User: One proline stands out on this target. It sits midway along a loop full of prolines and acidic residues, close to the acidic face of a helix. What are the two starting sequences?

Expert: The target is a bacterial protein's HTH IS408-type domain, and the binder is a nanobody. Numbering runs sequentially along each chain, not by an antibody scheme.

Target sequence: MAKKKKRTAMRKIREILRLHFDSKSSNRQIADALQMSKTNVYNSLSRFKESELTWPIPEDMPDTELQEGI

Starting nanobody, the first parent sequence: EVQLVESGGGLVQTGDSLRLSCAASGSTDSINYWAWFRQAPGKQRELVARVTRRGKIYYADFAKVRFTISRDTAKQTVYLQMSSLRPEDTAVYYCAVYQSSRYYWGQGTQVTVSS

The predicted pose of the binder on its target:
């Protein structure tokens, strides 16, 4: 996977998580809202759920910390 | 509903070590993240280190080599071991916990590192 594609998904990771956990949106709804594939949404959620991070995450958490934790 | 009490600050010399402690009381079962922040005079408060409920640790770049965060879950206490202290480490150090979508803060403990 190219670095550009991974960075684009990471830019959207916070919105994916918010839509999933706070709005209770389905993977299809999230994919439509963020103009992503449903597979990329699923993979992003799976990485977070398998990580040691927990939702909600602190608002000050930088992208580097989030990327390292997932 | 959670309360935090920091201790261990003080005046030390360049090169010294210092251990900060933070004890939590109250509703501690839902704490997702434990953290240390610091704030020097005239500067914005900055993260030093964070640890998750499951034990994943993150350090700010300036802290990676010289500082160690740890937890004693039985005592609901988090520690910050600081070594090789420098004058630029002078700040008020704050313990924080993240639960219920917000931070709860301790009162802060002053660390002053003289030349």
């Amino acid at each position: 996977m190219a670095k550009k594609k991974k960075r684009t998904a990471m830019r959207k990771i916070r919105e994916i998580l918010r839509l999933h956990f706070d709005s209770k949106s389905s993977n299809r709804q999230i994919a439509d809202a963020l103009q992503m594939s449903k597979t990329n949404v699923y993979n992003s959620l799976s990485r977070f759920k398998e990580s040691e991070l927990t939702w909600p995450i602190p608002e000050d958490m930088p992208d580097t910390e989030l990327q390292e934790g997932i | 509903e959670v309360q935090l009490v920091e201790s261990g600050g003080g005046l030390v010399q360049t090169g010294d070590s210092l251990r900060l402690s933070c004890a939590a009381s109250g509703s501690t079962d839902s704490i997702n993240y434990w953290a240390w922040f610091r704030q020097a005079p005239g500067k914005q408060r900055e993260l030093v280190a964070r640890v998750t409920r499951r034990g994943k640790i993150y350090y700010a770049d300036f802290a990676k080599v010289r500082f160690t965060i740890s937890r004693d879950t039985a005592k609901q206490t988090v520690y910050l071991q600081m070594s090789s202290l420098r004058p630029e480490d002078t700040a008020v150090y704050y313990c924080a916990v993240y639960q219920s979508s917000r931070y709860y803060w301790g009162q802060g403990t002053q660390v002053t590192v003289s030349s």

The proline is the target's Pro58. Both the complexes and the binding outcomes discussed here are computer predictions from modelled structures, not measurements.

User: Start with Tyr58→His + Tyr103→His. In the nanobody's CDR2, Tyr58 packs against the target's Pro62 and Glu65 and hydrogen-bonds to Thr64. In CDR3, Tyr103 packs against Pro58 and Asp60 and hydrogen-bonds to Asp60. Keep or toss, binding-wise?

Expert: Toss; predicted binding worsens by a large margin. The model doesn't settle on a reliable placement for either histidine. Histidine's smaller ring may fill less of the space tyrosine occupied, but the pair can't show which mutation matters more.

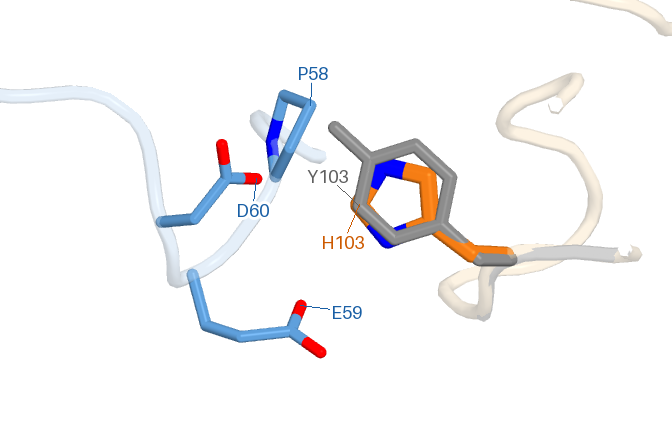
Tyr103→His laid onto the earlier design's pose, near the target's Pro58, Glu59 and Asp60 (old side chain gray, new one orange, target residues blue). The close-ups each come from a single predicted structure, whose polar contacts are dashed; a bond that most other predictions lack is treated as absent in the text.

User: Next, Lys56→Phe + Ser101→Val. CDR2's Lys56 packs on the target's Glu52 and hydrogen-bonds to it through its own backbone. CDR3's Ser101 only grazes Pro56. Does this mutant hold on to the target more tightly?

Expert: Seemingly yes, by prediction, so both mutations join the parent sequence. Phe56 now packs against the target's Glu52, Leu53, Glu68 and Gly69, while Val101 makes only slight contact with Pro56 and Glu59. Elsewhere, Asn32 and Thr52 gain contacts with Thr54 and Glu52, and Tyr98 loses a hydrogen bond to Ile57's backbone. The broad aromatic ring probably suits this patch, though Val101 may share the credit.

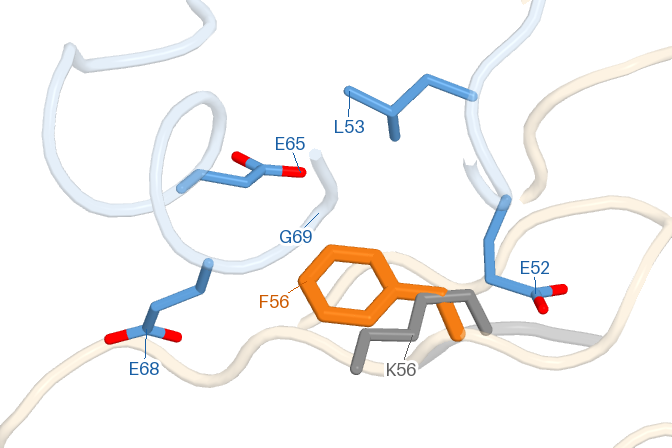
Lys56→Phe beside the target's Glu52, Leu53, Glu65, Glu68 and Gly69.

User: Now Tyr33→Trp, in CDR1. Tyr33 packs on the target's Ile57, Pro58 and Met61, and its side chain hydrogen-bonds to Thr54's backbone. What is the impact on binding strength?

Expert: Predicted binding strength decreases sharply, and the parent sequence stays. No dependable position emerges for the tryptophan. It is aromatic too, but bulkier and without tyrosine's hydroxyl, so size, the lost polar group or both may be to blame.

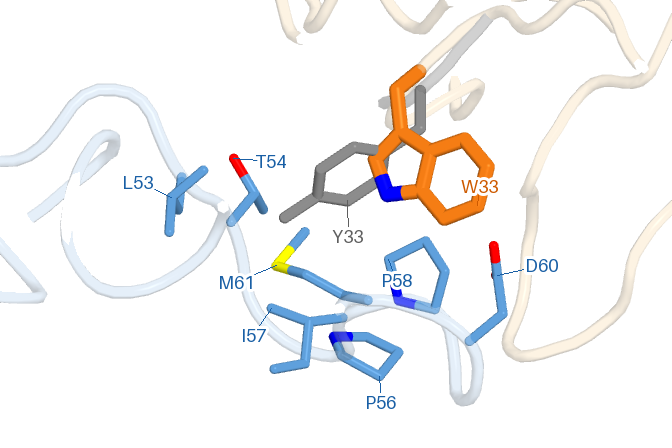
Tyr33→Trp laid onto the earlier design's pose, with the target's Leu53, Thr54, Pro56, Ile57, Pro58, Asp60 and Met61.

User: How does Phe56→Arg + Tyr98→Asn compare with the parent? Phe56 covers the target's Glu52, Leu53, Glu68 and Gly69. CDR3's Tyr98 packs along Pro56, Ile57, Pro58 and Glu59 and hydrogen-bonds to Glu59.

Expert: It probably underperforms the parent sequence, which carries on unchanged. Arg56 packs only on the target's Glu52, with a hydrogen bond to Glu68's backbone, and Asn98 keeps only Pro58. Arg50 and Val101 pick up contacts with Glu65 and Pro56. The likely cost is the loss of two aromatic surfaces, whose shares can't be separated.

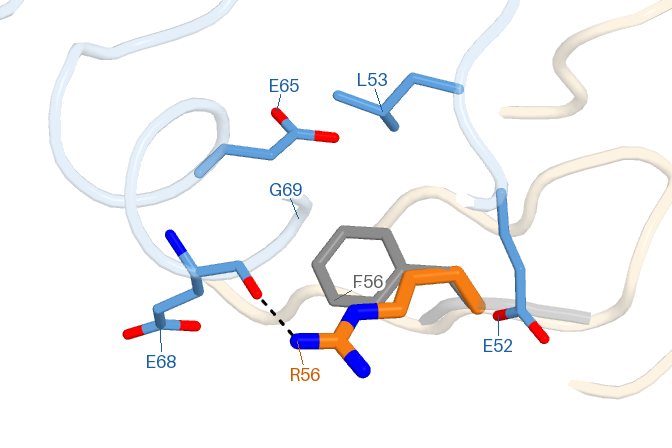
Phe56→Arg beside the target's Glu52, Leu53, Glu65, Glu68 and Gly69.

User: Tyr33→Val + Arg50→Tyr: keep or toss? Tyr33 has the contacts already described. CDR2's Arg50 packs on the target's Pro58 and forms salt bridges with Asp60 and Glu65.

Expert: Toss; the predicted loss is large. Neither new side chain is placed with confidence. Tyrosine can't supply arginine's positive charge between two acids, and valine lacks both ring and hydroxyl, so either mutation could contribute.

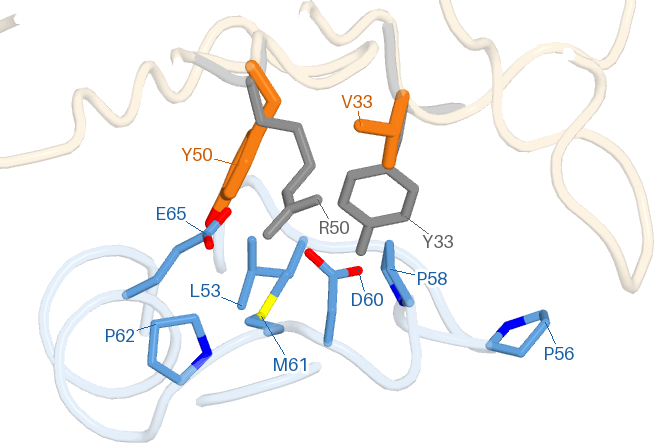
Tyr33→Val and Arg50→Tyr laid onto the earlier design's pose, with the target's Leu53, Pro56, Pro58, Asp60, Met61, Pro62 and Glu65.

User: Consider Arg54→Asp + Tyr103→Trp. CDR2's Arg54 packs on the target's Glu52, and Tyr103 still packs on Pro58 and Asp60 with its hydrogen bond to Asp60. Does this mutant grip more tightly?

Expert: Seemingly not; its predicted grip loosens greatly. The model gives no trustworthy placement for either replacement. Aspartate would put a negative charge near the target's Glu52, a plausible source of repulsion, but the tryptophan's part remains unknown.

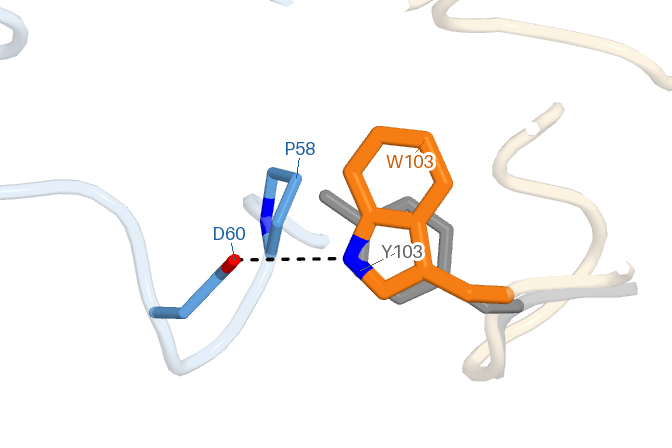
Tyr103→Trp beside the target's Pro58 and Asp60.

User: What about a gentler change at that CDR2 position, Arg54→Lys alone? The arginine packs on the target's Glu52. What does it do to binding strength?

Expert: Predicted binding strength is essentially unaffected, so the parent sequence keeps Arg54. Lys54 still packs on the target's Glu52 and adds a side-chain hydrogen bond to Ser51's backbone. Preserving the positive charge probably explains the similar result.

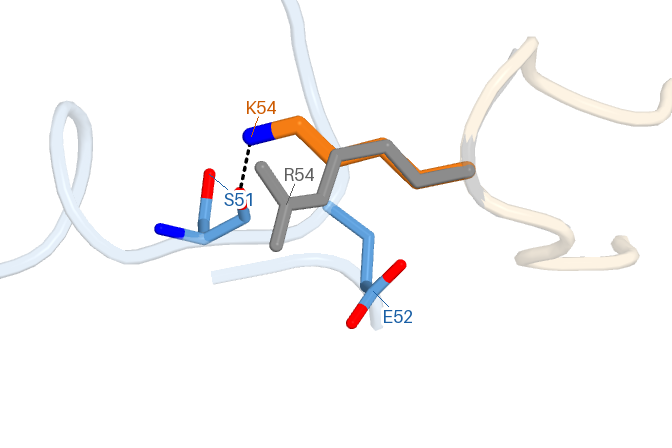
Arg54→Lys beside the target's Ser51 and Glu52.

User: Then Ser30→Asn + Arg54→Lys. CDR1's Ser30 has no lasting contact with the target, and Arg54 packs on Glu52. How does the pair compare with the parent?

Expert: It probably outperforms the parent sequence, so Asn30 and Lys54 are both carried forward. Lys54 makes the same contacts as it did alone, and Asn30 touches nothing steadily. Since lysine alone is roughly neutral, the gain seems to depend on Asn30 or on the combination. The contacts don't explain how.

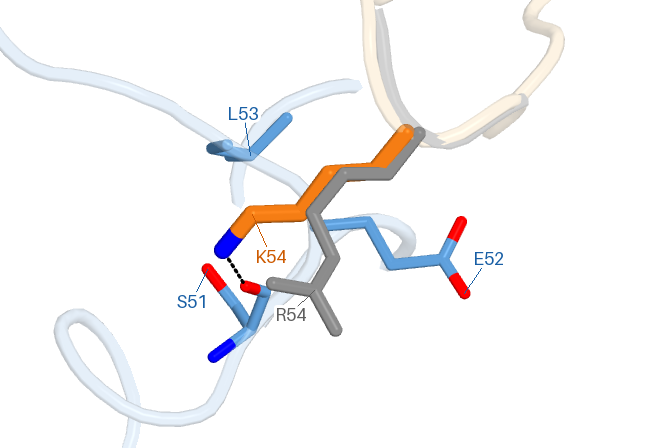
Arg54→Lys, from the mutant that also has Ser30→Asn, beside the target's Ser51, Glu52 and Leu53.

User: Tyr58→His + Gln99→Tyr: keep or toss? Tyr58 now packs on the target's Pro62, Glu65 and Glu68 and hydrogen-bonds to Thr64. CDR3's Gln99 has no steady contact.

Expert: Toss; binding is predicted to worsen. His58 packs on the target's Glu65 and hydrogen-bonds to Glu68, but loses Pro62 and Thr64. Tyr99 finds no steady partner. The smaller ring's reduced coverage is a likely cause, though Tyr99 can't be ruled out.

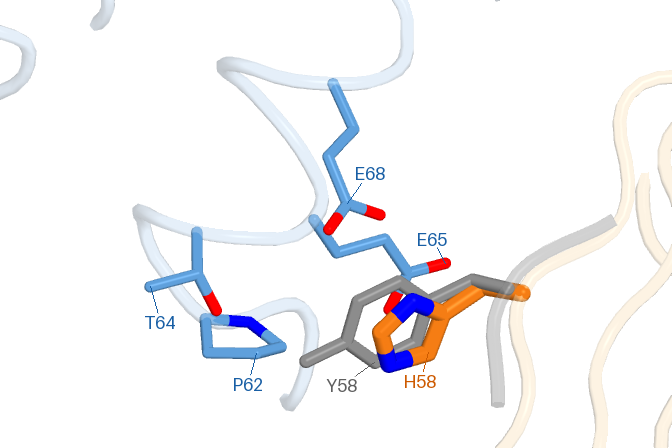
Tyr58→His beside the target's Pro62, Thr64, Glu65 and Glu68.

User: Now Tyr103→Pro by itself. The tyrosine packs on the target's Pro58 and hydrogen-bonds to Asp60. Does the mutant hold on more tightly?

Expert: Seemingly yes, by prediction, and Pro103 enters the parent sequence. The proline has no steady target contact. Instead, Tyr98 packs on and hydrogen-bonds to the target's Asp60, and Tyr33 packs on Thr54. Some packing disappears: Phe37 on Asp60, Phe56 on Glu52 and Tyr98 on Pro56. Tyr98 may be making up for the missing tyrosine, but the contacts don't fully explain a net gain.

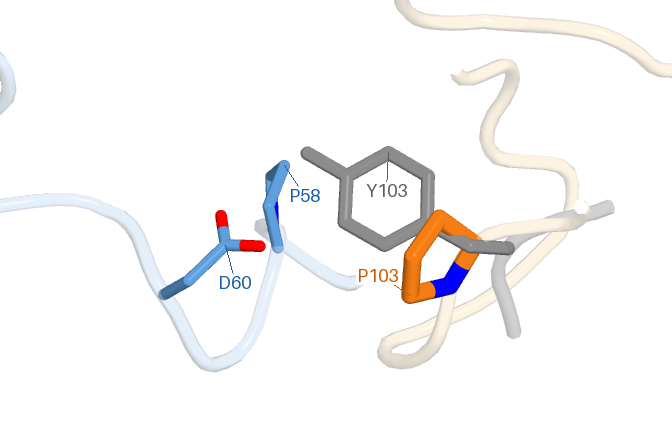
Tyr103→Pro beside the target's Pro58 and Asp60.

User: What is the impact of Gly55→Gln + Tyr58→Gly? CDR2's Gly55 merely brushes the target's Glu52, while Tyr58 packs on Pro62, Glu65 and Glu68 and hydrogen-bonds to Thr64.

Expert: Predicted binding strength decreases sharply. Neither new residue makes steady contact. Lys54 and Phe56 gain contacts with the target's Ser51 and Glu52, but Tyr33 loses Ile57, Arg50 loses Pro58, and Phe56 loses its backbone hydrogen bond to Glu52. Glycine has no side chain to replace tyrosine's contacts, a probable cause, although Gln55 may contribute.

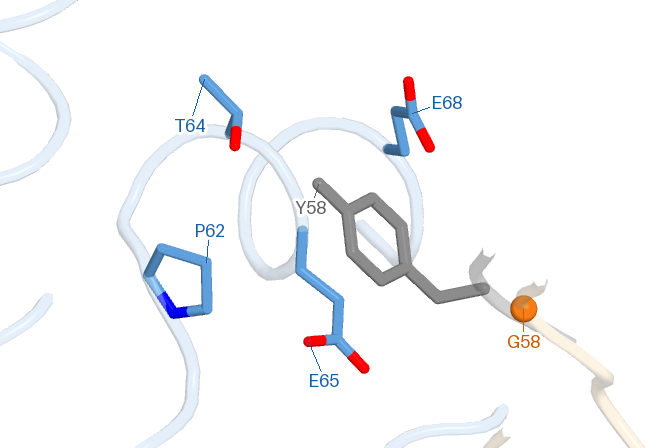
Tyr58→Gly beside the target's Pro62, Thr64, Glu65 and Glu68.

User: Evaluate Arg50→Ala + Tyr98→Lys. Arg50 packs on the target's Pro58 and Glu65, with salt bridges to Asp60 and Glu65. Tyr98 packs on Pro58 and Asp60 and hydrogen-bonds to Asp60.

Expert: It probably underperforms the parent sequence by a wide margin. Neither replacement has a reliable modelled position. Alanine removes the charge at 50, and the lysine at 98 evidently doesn't compensate, perhaps because it also gives up an aromatic ring.

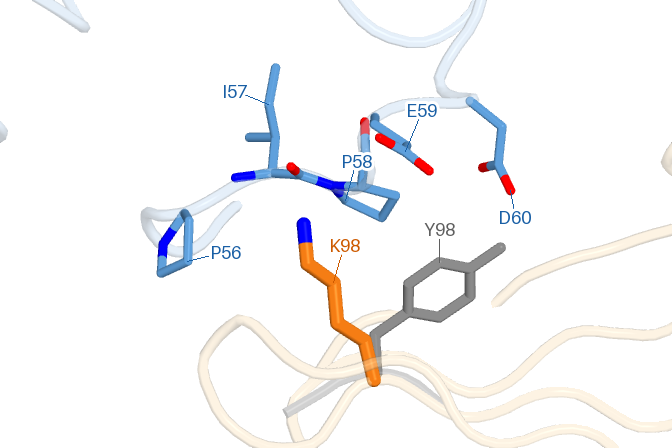
Tyr98→Lys laid onto the earlier design's pose, with the target's Pro56, Ile57, Pro58, Glu59 and Asp60.

User: Tyr33→Leu + Arg50→His: keep or toss? Tyr33 now packs on the target's Thr54, Ile57, Pro58 and Met61 and bonds to Thr54's backbone. Arg50's contacts are unchanged.

Expert: Toss; a large predicted loss. Again, neither side chain is confidently placed. Leucine is greasy but has no hydroxyl, and histidine is shorter and less reliably charged than arginine. The two effects can't be told apart.

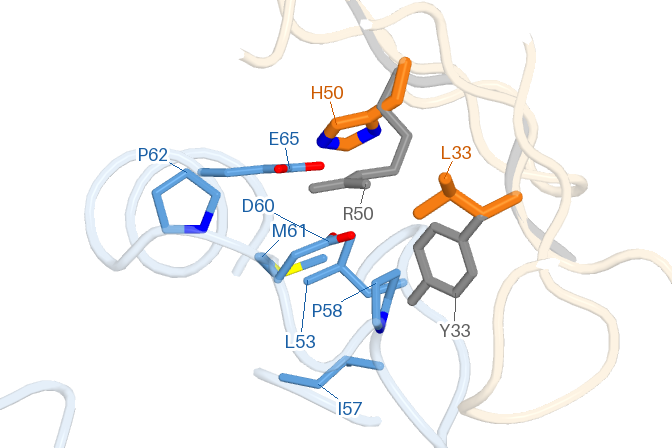
Tyr33→Leu and Arg50→His laid onto the earlier design's pose, with the target's Leu53, Ile57, Pro58, Asp60, Met61, Pro62 and Glu65.

User: Does Arg50→Leu + Tyr98→Phe hold on better? Arg50 bridges the target's Asp60 and Glu65, and Tyr98 packs on Pro58 and Asp60 while hydrogen-bonding to Asp60.

Expert: Seemingly not; its predicted grip loosens greatly, with no dependable placement for either residue. Leucine can't form salt bridges, and phenylalanine keeps the ring but not the hydroxyl. Both changes strip polar partners from the target's Asp60, a plausible shared cause.

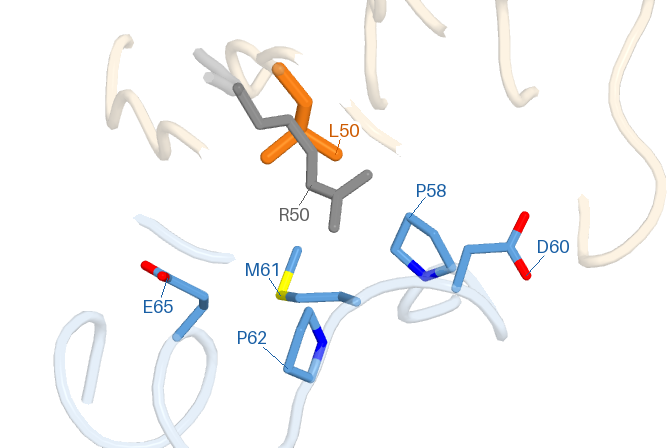
Arg50→Leu beside the target's Pro58, Asp60, Met61, Pro62 and Glu65.

User: Identify the impact of Tyr33→Ile + Phe56→Arg. Tyr33 keeps the contacts just described. Phe56 packs on the target's Leu53, Glu68 and Gly69, with a backbone hydrogen bond to Glu52.

Expert: Predicted binding strength drops sharply. Ile33 packs only on the target's Pro58, and Arg56 only on Glu52 and Leu53. Lys54 and Val101 gain contacts with Thr54 and Glu59, but Asn32, Arg50 and Tyr58 lose theirs with Thr54, Pro58 and Pro62. Losing two aromatic rings probably hurts, in unknown proportions.

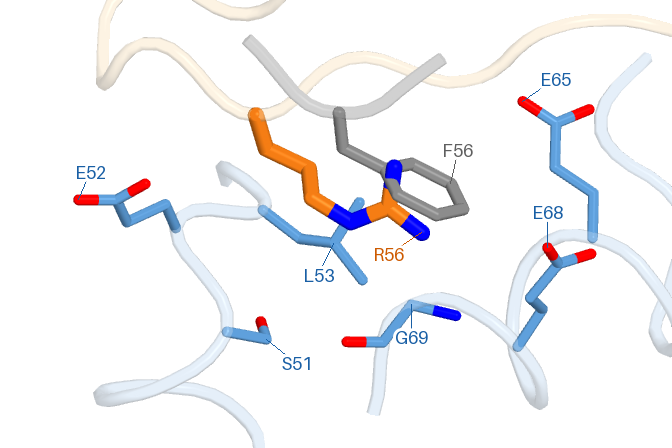
Phe56→Arg beside the target's Ser51, Glu52, Leu53, Glu65, Glu68 and Gly69.

User: And Arg50→Gly + Gly55→Leu, against the parent? Arg50 has its packing and salt bridges, and Gly55 barely meets the target's Glu52.

Expert: It probably underperforms the parent sequence by a wide margin. The model places neither residue confidently. Glycine offers the target's acids no charge, a likely cause, but Leu55 may add to the damage.

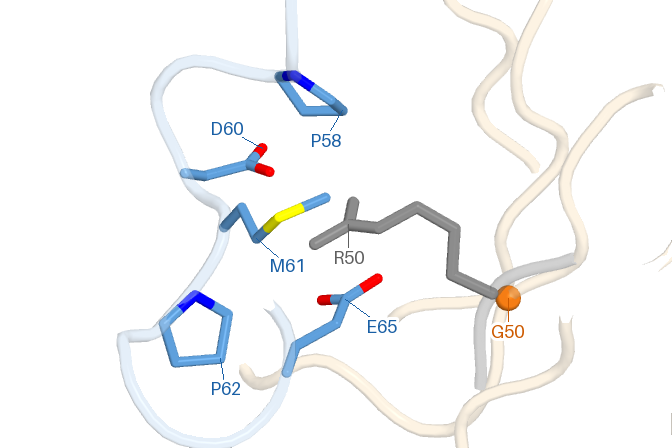
Arg50→Gly laid onto the earlier design's pose, with the target's Pro58, Asp60, Met61, Pro62 and Glu65.

User: So which sequence is the best overall?

Expert: The parent sequence that took in Pro103 is still ahead. It combines Asn30, Lys54, Phe56, Val101 and Pro103, and is predicted to bind far better than the starting nanobody.

Final nanobody: EVQLVESGGGLVQTGDSLRLSCAASGSTDNINYWAWFRQAPGKQRELVARVTRKGFIYYADFAKVRFTISRDTAKQTVYLQMSSLRPEDTAVYYCAVYQSVRPYWGQGTQVTVSS

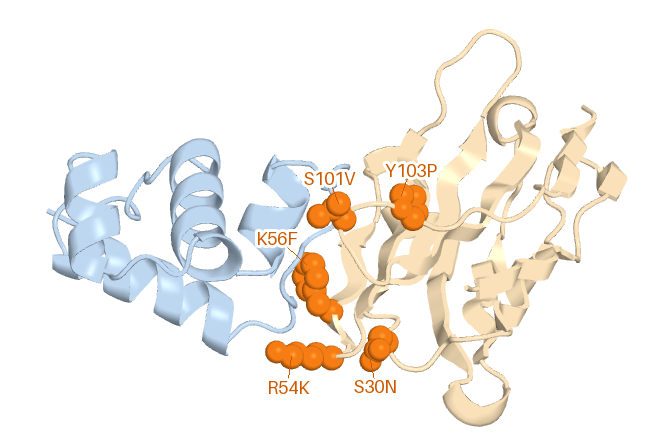
The whole final complex, with the target pale blue, the nanobody pale orange, and the side chains that differ from the start shown as orange spheres.

User: What does this target want from a binder?

Expert: The predictions favor a positive charge among its acids, framed by well-placed tyrosines. Arg50 meets the target's Asp60 and Glu65; tyrosine, alanine, histidine, leucine and glycine there all coincide with large losses, though always beside a second mutation. Tyr33 looks equally demanding: tryptophan fails alone, and valine, leucine and isoleucine fail in pairs.

Tyr58 serves the Pro62 to Glu68 stretch, and Tyr98 serves Pro58 and Asp60. Every replacement tried at either position accompanies a loss, but never in isolation. At 56, a broad aromatic is favored over arginine near Leu53 and Gly69, again with shared credit. At 54, lysine and arginine are near equals, while aspartate appears only in a much weaker pair.

Position 103 needs no direct contact: proline is favored over tyrosine there. Asn30 may help too, for reasons the contacts don't reveal. Above all, avoid giving up Arg50's charge, trimming the contacting tyrosines, or placing acids against this acidic surface.